The target is the RGS domain of the *Caenorhabditis elegans* regulator of G-protein signaling RGS-11: SPGLLAASKYGCALFIQFLKQQTSENEVDFWLDCQKFRSSTAKISWKNKEVHRILDQFLSSSAPRKIDMETSILARCMEYVEHIEGWKYTFDVAQAYVGLKFPKESHKKFLEDPLYLDLL

The starting binder is an antibody Fv: VH: EVQLVESGGGLVQPGGSLRLSCAASGFIIMGPNMNWVRQAPGKGLEWVGEIGNKVLDYTTHYAESVKGRFTISRDDSKNSLYLQMNSLKTEDTAVYYCARKGNTGGRPPPTLRKKDPWGQGTTVTVSS VL: DIVMTQTPLSLSVTPGQPASISCKSSQSLLDSNGYSQLNWVLQKPGQSPQRLIYEASNRASGVPDRFSGSGSGTDFTLKISRVEAEDVGVYYCMQDLGPFTFGQGTKLEIK

Backbone model:
């Protein structure tokens, strides 16, 4: 288990780098930010700032790193952010939507990629 | 508890201006679209306008009776909504309420579905 | 604009008797999730409006179970099974599918 945890740390980083090479860096970074947001235990003031940052970076009409997102999914995100008790779920649906866009069998292709093979 | 507190009303002459404020507590104003509603003395409720949230680019919509004279804004960091009223007319005399859109359409926590209050309002009187 | 039409505009009721108020919208109030975005609001004399019913049939917090809402799409009804003296006021239906629009109000009085 300890060796598995250490390998998964480095494997995770290499896999993320591989994904950015195979798909939009913006979508991968958005997905990762949603994961960090969902798992955060920070105070509500941080969460409000982080919602603004994620929206400004990826989702607003003028976002410099804009990703494709359905209007209904964005509306659902904003429904959750208004609830003090439920705000941690804000980006769950948006994150899932973006995750479906990742290439099919990306982990298989990663195991055949020089990034992973050079690690061995 | 969810609360909305309107302020900034007063007596003003026709052609004058006022800025109303709405302070929200018990929920995060960033999420919902926000609205202004008014009620003239002895009359029914009348929608004034709406401002969308950040993902709607804060897009505003107004009733024809106030379009071009009123401007809705919000400050999500202060959990507040504003109504700038210019070129006021006697028919703008009313109690003004702020309101969030009371439905989320999703699956919000059950404790908040039933709590969507109206505030006490703030009175604007436009007369010579 | 979604036009909301209430009937009757005035209602005089003996205490303990039922009351019924109708609201019709000019277009469907169903949202994309299948919920009718119809609210019933009561304004008691000298007070600010208070929401009674949301999503056509759900009672807001603190609203007695003698109040019930029904209907879907374009036709809605508010019923009070046994009117009490404290129920006096003006009842509005209101849609929030789009920009808010209100019925004309129904003034409920005690005989």
């Amino acid at each position: 288990s300890p060796g598995l945890l250490a390998a998964s740390k480095y494997g995770c980083a290499l896999f993320i780098q591989f994904l950015k090479q195979q798909t939009s860096e913006n979508e991968v970074d958005f997905w990762l930010d949603c994961q960090k947001f969902r798992s955060s235990t920070a105070k509500i003031s941080w969460k409000n700032k982080e919602v603004h940052r994620i929206l400004d970076q990826f989702l607003s009409s003028s976002a410099p790193r804009k990703i494709d997102m359905e209007t209904s999914i964005l509306a659902r995100c904003m429904e959750y952010v208004e609830h003090i008790e439920g705000w941690k779920y804000t980006f769950d649906v948006a994150q899932a939507y973006v995750g479906l866009k990742f290439p099919k069998e990306s982990h298989k292709k990663f195991l055949e990629d020089p990034l992973y093979l050079d690690l061995l | 508890e969810v609360q909305l507190v309107e302020s900034g009303g007063g007596l003003v002459q026709p052609g004058g201006s006022l800025r109303l404020s709405c302070a929200a507590s018990g929920f995060i104003i960033m999420g919902p679209n926000m609205n202004w509603v008014r009620q003239a003395p002895g009359k029914g409720l009348e929608w004034v306008g709406e401002i969308g949230n950040k993902v709607l680019d804060y897009t505003t919509h107004y009733a024809e009776s106030v379009k071009g004279r009123f401007t809705i804004s919000r400050d999500d960091s202060k959990n507040s909504l504003y109504l700038q009223m210019n070129s006021l007319k006697t028919e703008d005399t009313a109690v003004y309420y702020c309101a969030r859109k009371g439905n989320t359409g999703g699956r919000p926590p059950p404790t908040l579905r039933k709590k969507d209050p109206w505030g006490q309002g703030t009175t604007v009187t436009v007369s010579s | 604009d979604i036009v909301m039409t209430q009937t009757p505009l005035s209602l005089s009721v003996t205490p303990g008797q039922p009351a019924s108020i109708s609201c019709k919208s000019s277009q469907s109030l169903l949202d994309s999730n299948g919920y009718s975005q119809l609210n019933w609001v009561l304004q008691k004399p000298g007070q600010s409006p208070q929401r009674l019913i949301y999503e056509a049939s759900n009672r807001a917090s603190g609203v007695p179970d003698r109040f019930s809402g029904s209907g879907s799409g374009t036709d809605f009804t508010l019923k009070i099974s046994r009117v009490e003296a404290e129920d006096v006021g003006v009842y509005y239906c209101m849609q929030d599918l789009g920009p808010f629009t209100f019925g004309q109000g129904t003034k409920l009085e005690i005989k």

The site is largely helical, with hydrophobic target residues Leu55, Leu74 and Met78 accompanied by polar His52, Asp56 and Glu82. The starting binder meets it mainly through the heavy loops CDR-H1, CDR-H2 and CDR-H3. Numbering is sequential along each chain and follows no antibody scheme. All structures and binding outcomes here are computed, not measured.

## Candidate 1

Heavy p.Lys54His reads as a predicted loss for binding. In CDR-H2, Lys54 hydrogen-bonds to target His52, rests against target Leu55 and forms a salt bridge with target Asp56. The histidine variant cannot be placed reliably, plausibly because a shorter, mostly neutral side chain cannot sustain that charge pair.

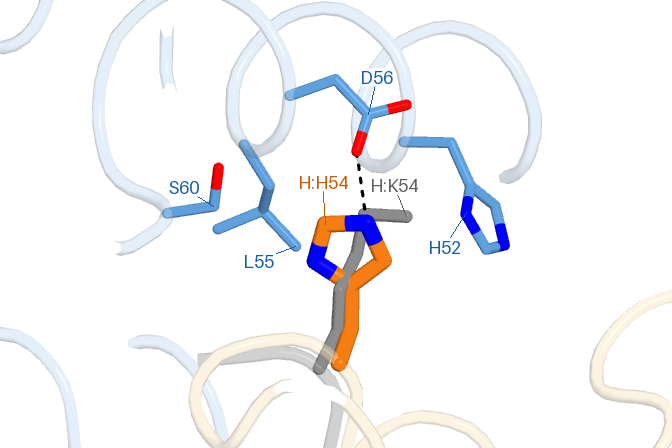
Heavy p.Lys54His, old side chain gray and new orange, with target His52, Leu55, Asp56 and Ser60 in blue. Throughout, dashed lines are the polar contacts of just the one model drawn; some don't hold up in repeat predictions, and the text doesn't count them.

## Candidate 2

Heavy p.Pro109Phe is expected to make the binder more potent than the incumbent, and is kept. This CDR-H3 position trades contact with target His83 for target Tyr80, whose ring may suit an aromatic partner.

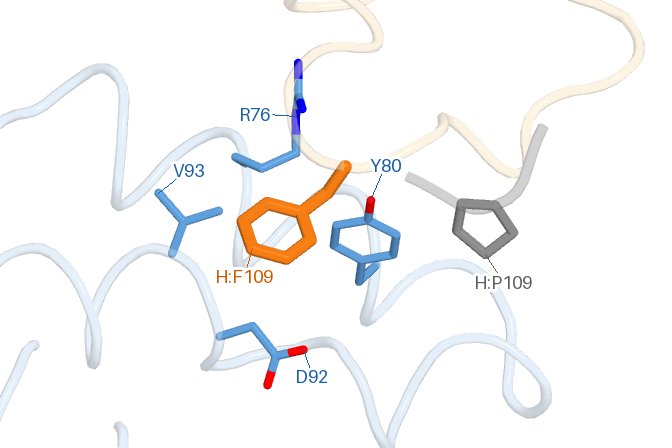
Heavy p.Pro109Phe with target Arg76 and Tyr80, the old binder overlaid on the new pose.

## Candidate 3

For heavy p.Ile28Tyr + p.Pro32His + p.Gly105Glu, modelled binding is judged far worse. In the incumbent, heavy Ile28 and Pro32 both lie against target Glu82, Ile28 adding a backbone hydrogen bond, while heavy Gly105 has no steady partner. No dependable pose emerges. Larger rings may crowd CDR-H1, but the substitutions cannot be separated.

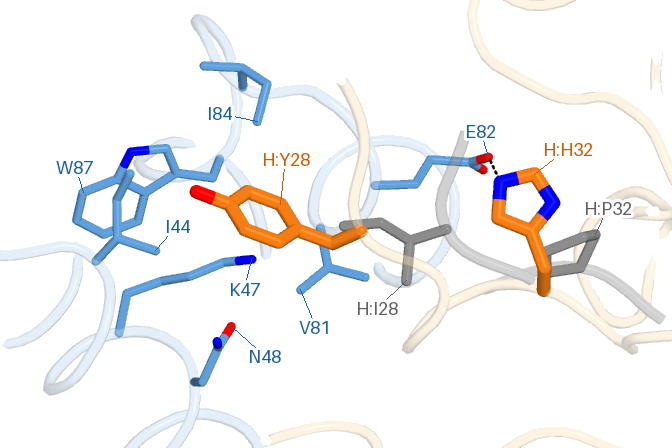
Heavy p.Ile28Tyr + p.Pro32His with target Val81, Glu82, Ile84 and Trp87.

## Candidate 4

On heavy p.Met30Ser, the computed call is far worse. Heavy Met30 leans on target His52, and with serine the complex has no settled arrangement. The substitution stands alone, suggesting that methionine supplies important nonpolar contact beyond serine's reach.

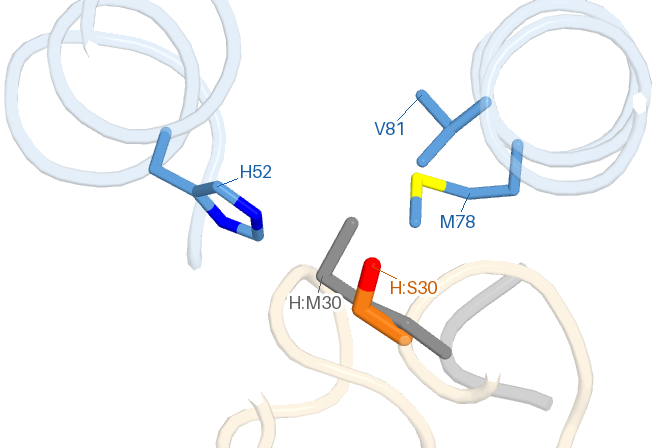
Heavy p.Met30Ser with target His52, Met78 and Val81.

## Candidate 5

Heavy p.Thr104Ile + p.Gly106Ala + p.Thr111Ser is essentially a non-event for predicted binding, so the incumbent stays. Heavy Ile104 loses threonine's hydrogen bond to target Glu79, while heavy Ala106 gains contact with that glutamate. Heavy position 111 remains unengaged. The pose shifts, and gains and losses may cancel.

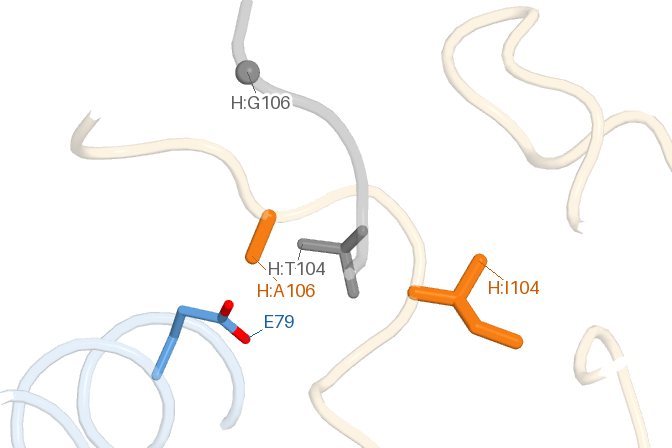
Heavy p.Thr104Ile + p.Gly106Ala with target Glu79, the old binder overlaid on the new pose.

## Candidate 6

Heavy p.Met30Tyr + p.Pro110Thr + p.Arg113Tyr is expected to leave the binder far less potent. Of the replaced residues, only Met30 steadily touches the target, at His52, and the variant has no trustworthy pose. Losing methionine is a plausible cause, given candidate 4, although the CDR-H3 changes may contribute.

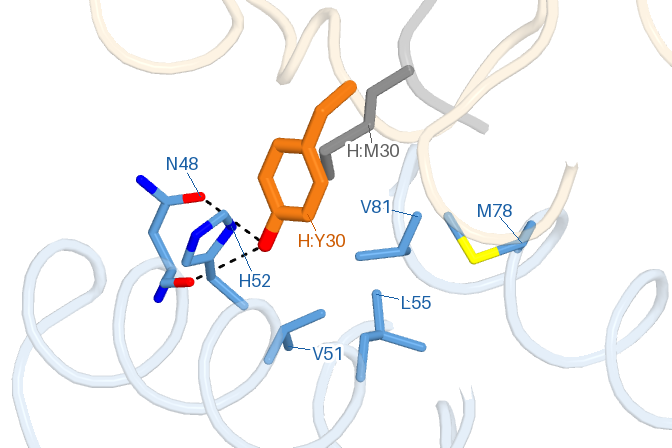
Heavy p.Met30Tyr with target Asn48, Val51 and His52.

## Candidate 7

Against the incumbent, heavy p.Val55Ile + p.Phe109Pro + p.Thr111Tyr is judged worse in modelled binding. Heavy Ile55 keeps target Leu74 and Met78 but exchanges target Leu55 for Ala75, and heavy Tyr111 newly reaches target Tyr89. The restored proline still touches target Tyr80, so any advantage of phenylalanine presumably involves more than reaching that ring.

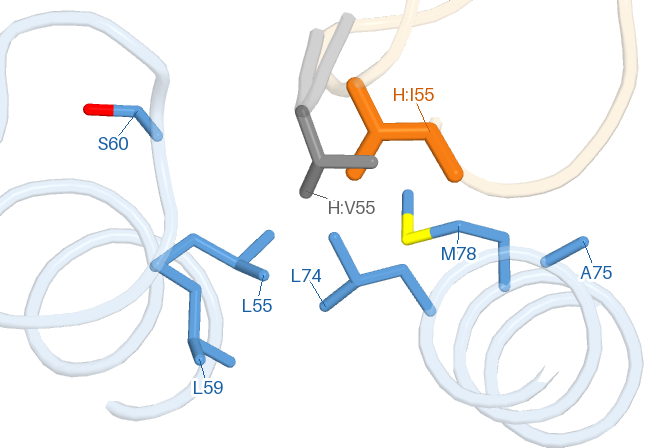
Heavy p.Val55Ile with target Leu55, Leu74, Ala75 and Met78.

## Candidate 8

On heavy p.Gly31Arg + p.Pro32Arg + light p.Ser32Leu, the computed call is far worse. Heavy Gly31 grazes target Met78, Val81 and Glu82, heavy Pro32 rests on that glutamate, and light Ser32 has no steady contact. The variant cannot be docked with confidence. Although arginine complements glutamate in charge, there may be no room for it here.

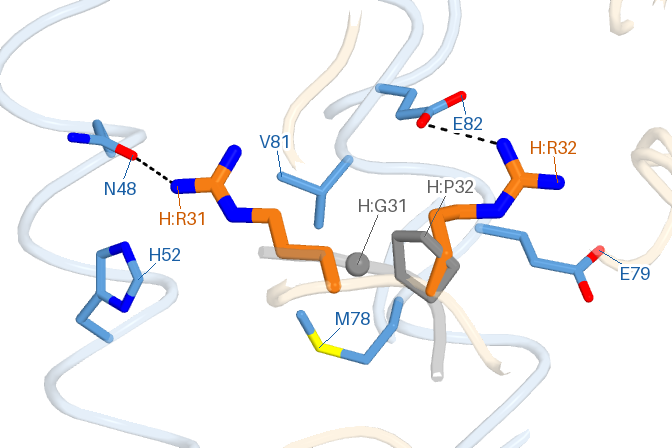
Heavy p.Gly31Arg + p.Pro32Arg with target Met78, Val81 and Glu82.

## Candidate 9

Heavy p.Asp57Ser + p.Gly105Tyr + p.Arg107Trp amounts to a predicted loss. Heavy Tyr105 newly meets target Ser72 and Ala75. Heavy Trp107 presses on target Arg76, which arginine only brushed, and makes a backbone hydrogen bond to target Glu79. Heavy position 57 still skims target Ser61. These added contacts do not explain the decline.

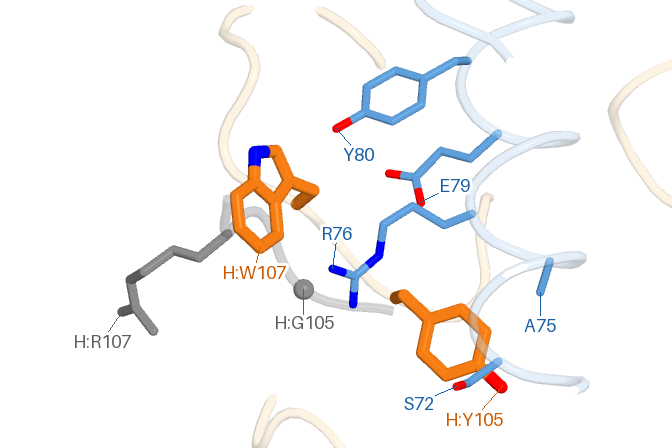
Heavy p.Gly105Tyr + p.Arg107Trp with target Ser72, Ala75, Arg76 and Glu79.

## Candidate 10

Heavy p.Ile28Asn + p.Val55Leu + p.Pro108Ile is expected to make the binder more potent, and becomes the incumbent. Heavy Asn28 keeps the backbone bond to target Glu82, leaves target Ile84 and Trp87, and hydrogen-bonds to target Asn48. Heavy Leu55 retains valine's hydrophobic partners, adding target Leu59 and a backbone bond with target Ser61. Heavy Ile108, where proline was unengaged, lies against target Arg76, Glu79 and Tyr80, with a backbone bond to the glutamate. Fuller packing and new hydrogen bonds may both help, but no substitution can take sole credit.

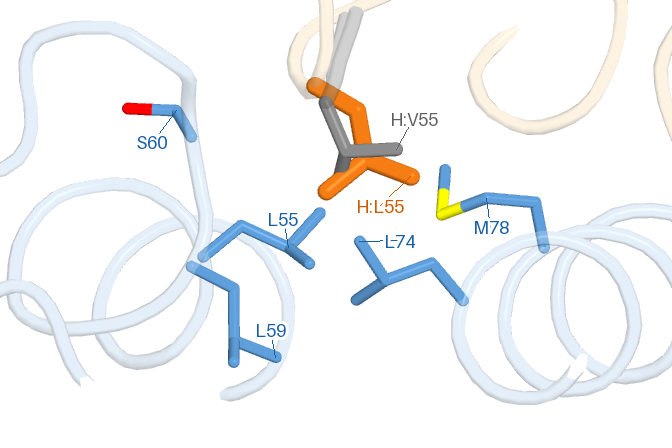
Heavy p.Val55Leu with target Leu55, Leu59, Leu74 and Met78.

## Candidate 11

For heavy p.Pro32Ala + p.Gly106Ala, modelled binding is judged about equivalent, and the incumbent stays. Heavy Ala32 preserves contact with target Glu82. Heavy Ala106 settles against target Ala75 and Glu79, where glycine only skimmed the latter. Elsewhere, heavy Asn103 gains a hydrogen bond to target Glu82, while heavy Phe27 and Met30 lose contacts, perhaps offsetting the gains.

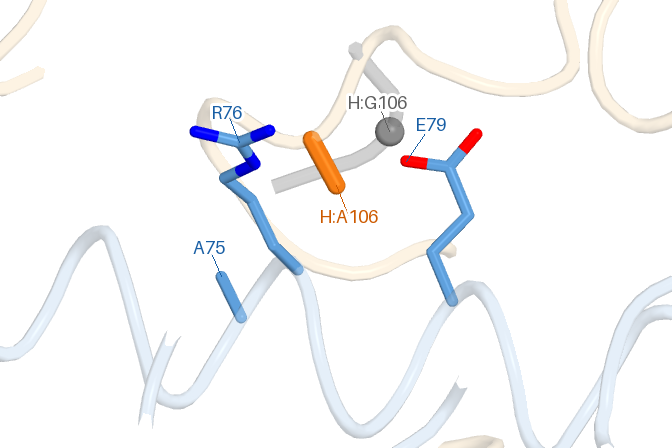
Heavy p.Gly106Ala with target Ala75, Arg76 and Glu79, the old binder overlaid on the new pose.

## Candidate 12

On heavy p.Leu56Val + p.Lys115Phe, the computed call is better, and both are carried forward. Heavy position 56 only brushes target Ser61 before and after, and neither residue at heavy 115 steadily meets the target. The contacts leave this gain unexplained.

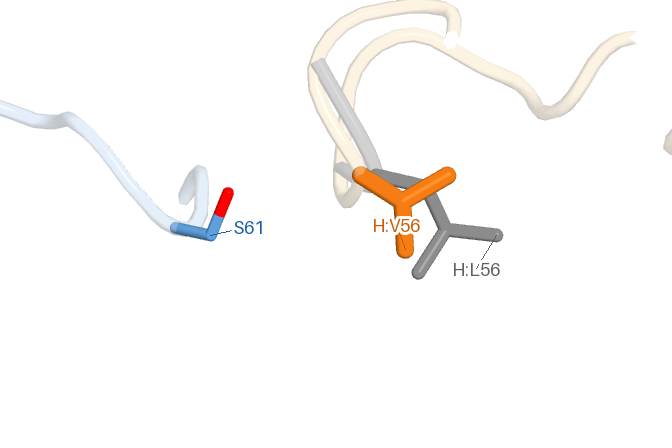
Heavy p.Leu56Val with target Ser61.

## Candidate 13

Heavy p.Asn28Lys + p.Arg107His + p.Leu112Thr reads as a predicted loss. Heavy Lys28 keeps the backbone bond to target Glu82 but forfeits the hydrogen bond to target Asn48. Heavy His107 loses a backbone bond to target Glu79. Heavy Thr112 merely grazes the surface, whereas leucine lay against target Glu82 and His83. Any of these losses could contribute.

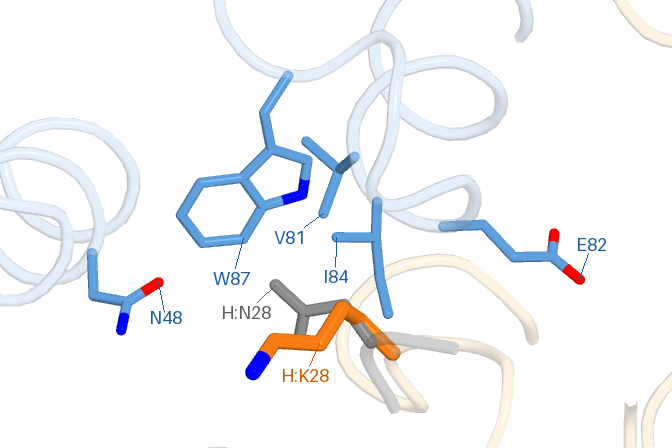
Heavy p.Asn28Lys with target Asn48, Glu82, Ile84 and Trp87.

## Candidate 14

Heavy p.Pro32Ala + p.Gly106Ala + p.Thr111Ser is expected to raise potency, and becomes the incumbent. Again heavy Ala32 holds target Glu82, heavy Ala106 meets target Ala75 and Glu79, and heavy Asn103 bonds to target Glu82. Heavy Ser111, like threonine, scarcely reaches target His83. Both the serine and the inherited heavy Val56 and Phe115 distinguish this design from candidate 11, so the benefit may depend on the combination.

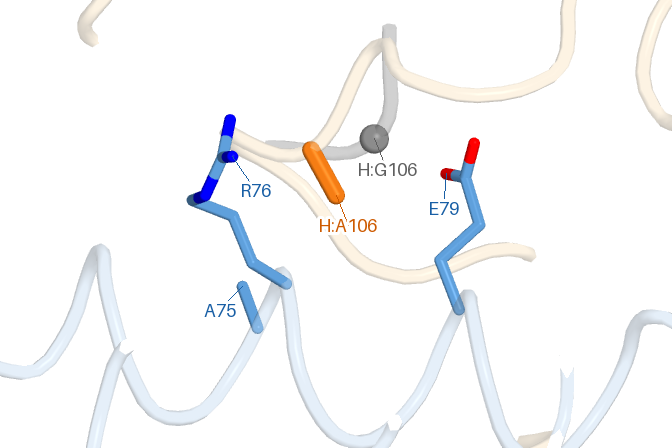
Heavy p.Gly106Ala with target Ala75, Arg76 and Glu79.

## Candidate 15

For heavy p.Gly31Leu, modelled binding is judged far worse. The glycine sits just within reach of target Met78, Val81 and Glu82, and leucine leaves no reliable pose. This lone substitution suggests that the position needs glycine's small size or its backbone freedom.

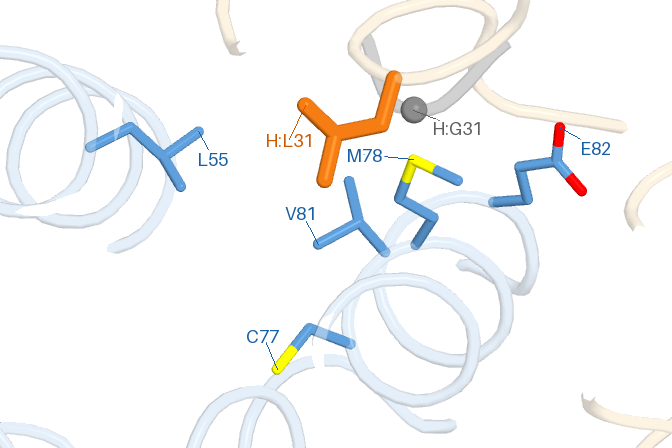
Heavy p.Gly31Leu with target Met78, Val81 and Glu82.

## Candidate 16

On heavy p.Gly31Lys + p.Tyr58Ser + p.Ser111Ala, the computed call is far worse. Besides the close-lying glycine, it replaces a tyrosine that hydrogen-bonds to target His52 and a serine that skims target His83. The resulting pose is uncertain. Crowding at heavy 31 would fit the earlier results, though the tyrosine may also matter.

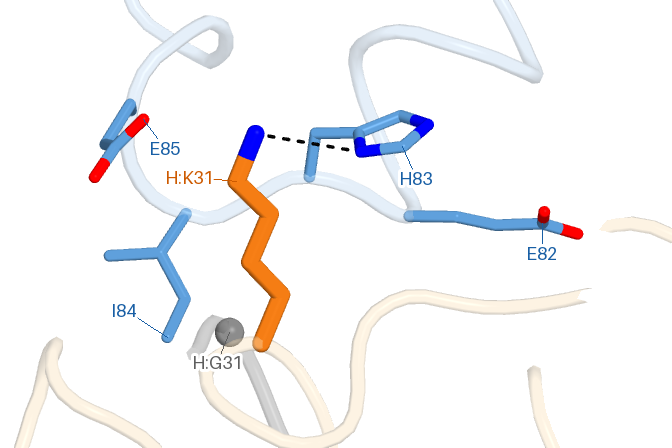
Heavy p.Gly31Lys with target Glu82, His83 and Ile84, the old binder overlaid on the new pose.

## Candidate 17

Heavy p.Val56Phe + light p.Asp96Ser amounts to a predicted loss. Heavy position 56 still only brushes target Ser61, and light position 96 stays unengaged. The effect may be indirect, since heavy Leu55, Tyr58 and Asn103 lose hydrogen bonds to target Ser61, His52 and Glu82, respectively, although other contacts form.

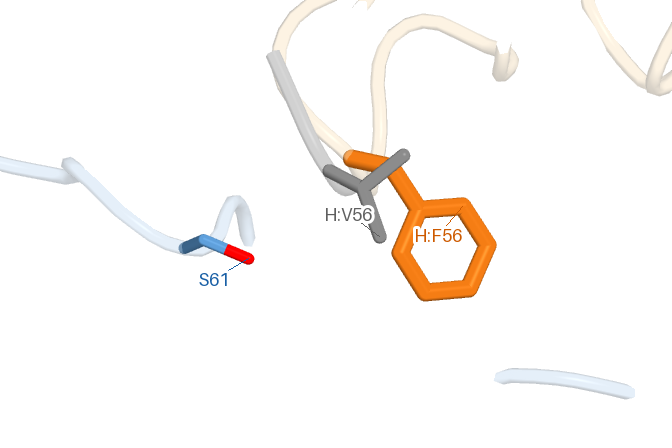
Heavy p.Val56Phe with target Ser61.

## What the target favors

Candidate 14 is the best design overall: VH: EVQLVESGGGLVQPGGSLRLSCAASGFNIMGANMNWVRQAPGKGLEWVGEIGNKLVDYTTHYAESVKGRFTISRDDSKNSLYLQMNSLKTEDTAVYYCARKGNTGARIFPSLRKFDPWGQGTTVTVSS VL: DIVMTQTPLSLSVTPGQPASISCKSSQSLLDSNGYSQLNWVLQKPGQSPQRLIYEASNRASGVPDRFSGSGSGTDFTLKISRVEAEDVGVYYCMQDLGPFTFGQGTKLEIK

Its predicted binding is far better than that of the starting design, and its interface is modelled with moderate confidence.

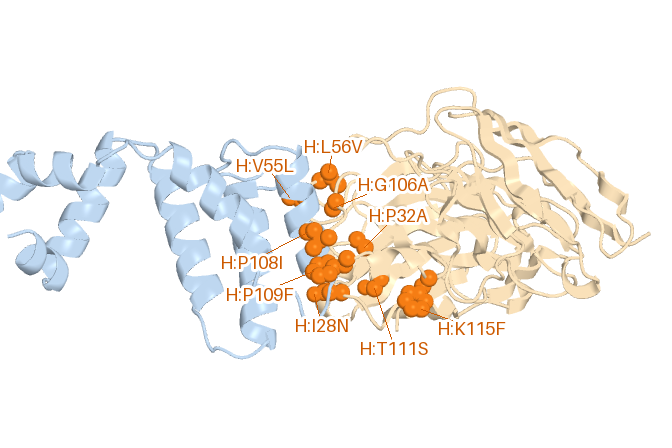
The final complex, target pale blue and binder pale orange, with side chains that differ from the start as orange spheres.

In CDR-H1, the predictions favor methionine at heavy 30, against target Asn48, Val51 and Val81, and glycine at heavy 31. Target Glu82 is a hub, held by the backbone of heavy Asn28, the compact heavy Ala32, a salt bridge from heavy Arg100 and a hydrogen bond from heavy Asn103.

In CDR-H2, they favor lysine at heavy 54, paired with target Asp56, and leucine at heavy 55, on the hydrophobic patch of target Leu59, Leu74 and Met78. In CDR-H3, they favor nonpolar side chains along the target from Ala75 to His83: small at heavy 106, aliphatic at 108 and 112, and aromatic at 109. Single substitutions support the choices at heavy 30, 31, 54 and 109, while the others rest on grouped changes or contacts alone.

The predictions argue against bulk at heavy 31, and against giving up heavy Met30 or Lys54. Large residues at heavy 32 are suspect, though never tested alone, and aromatic rings that simply add contacts are no assurance of better predicted binding.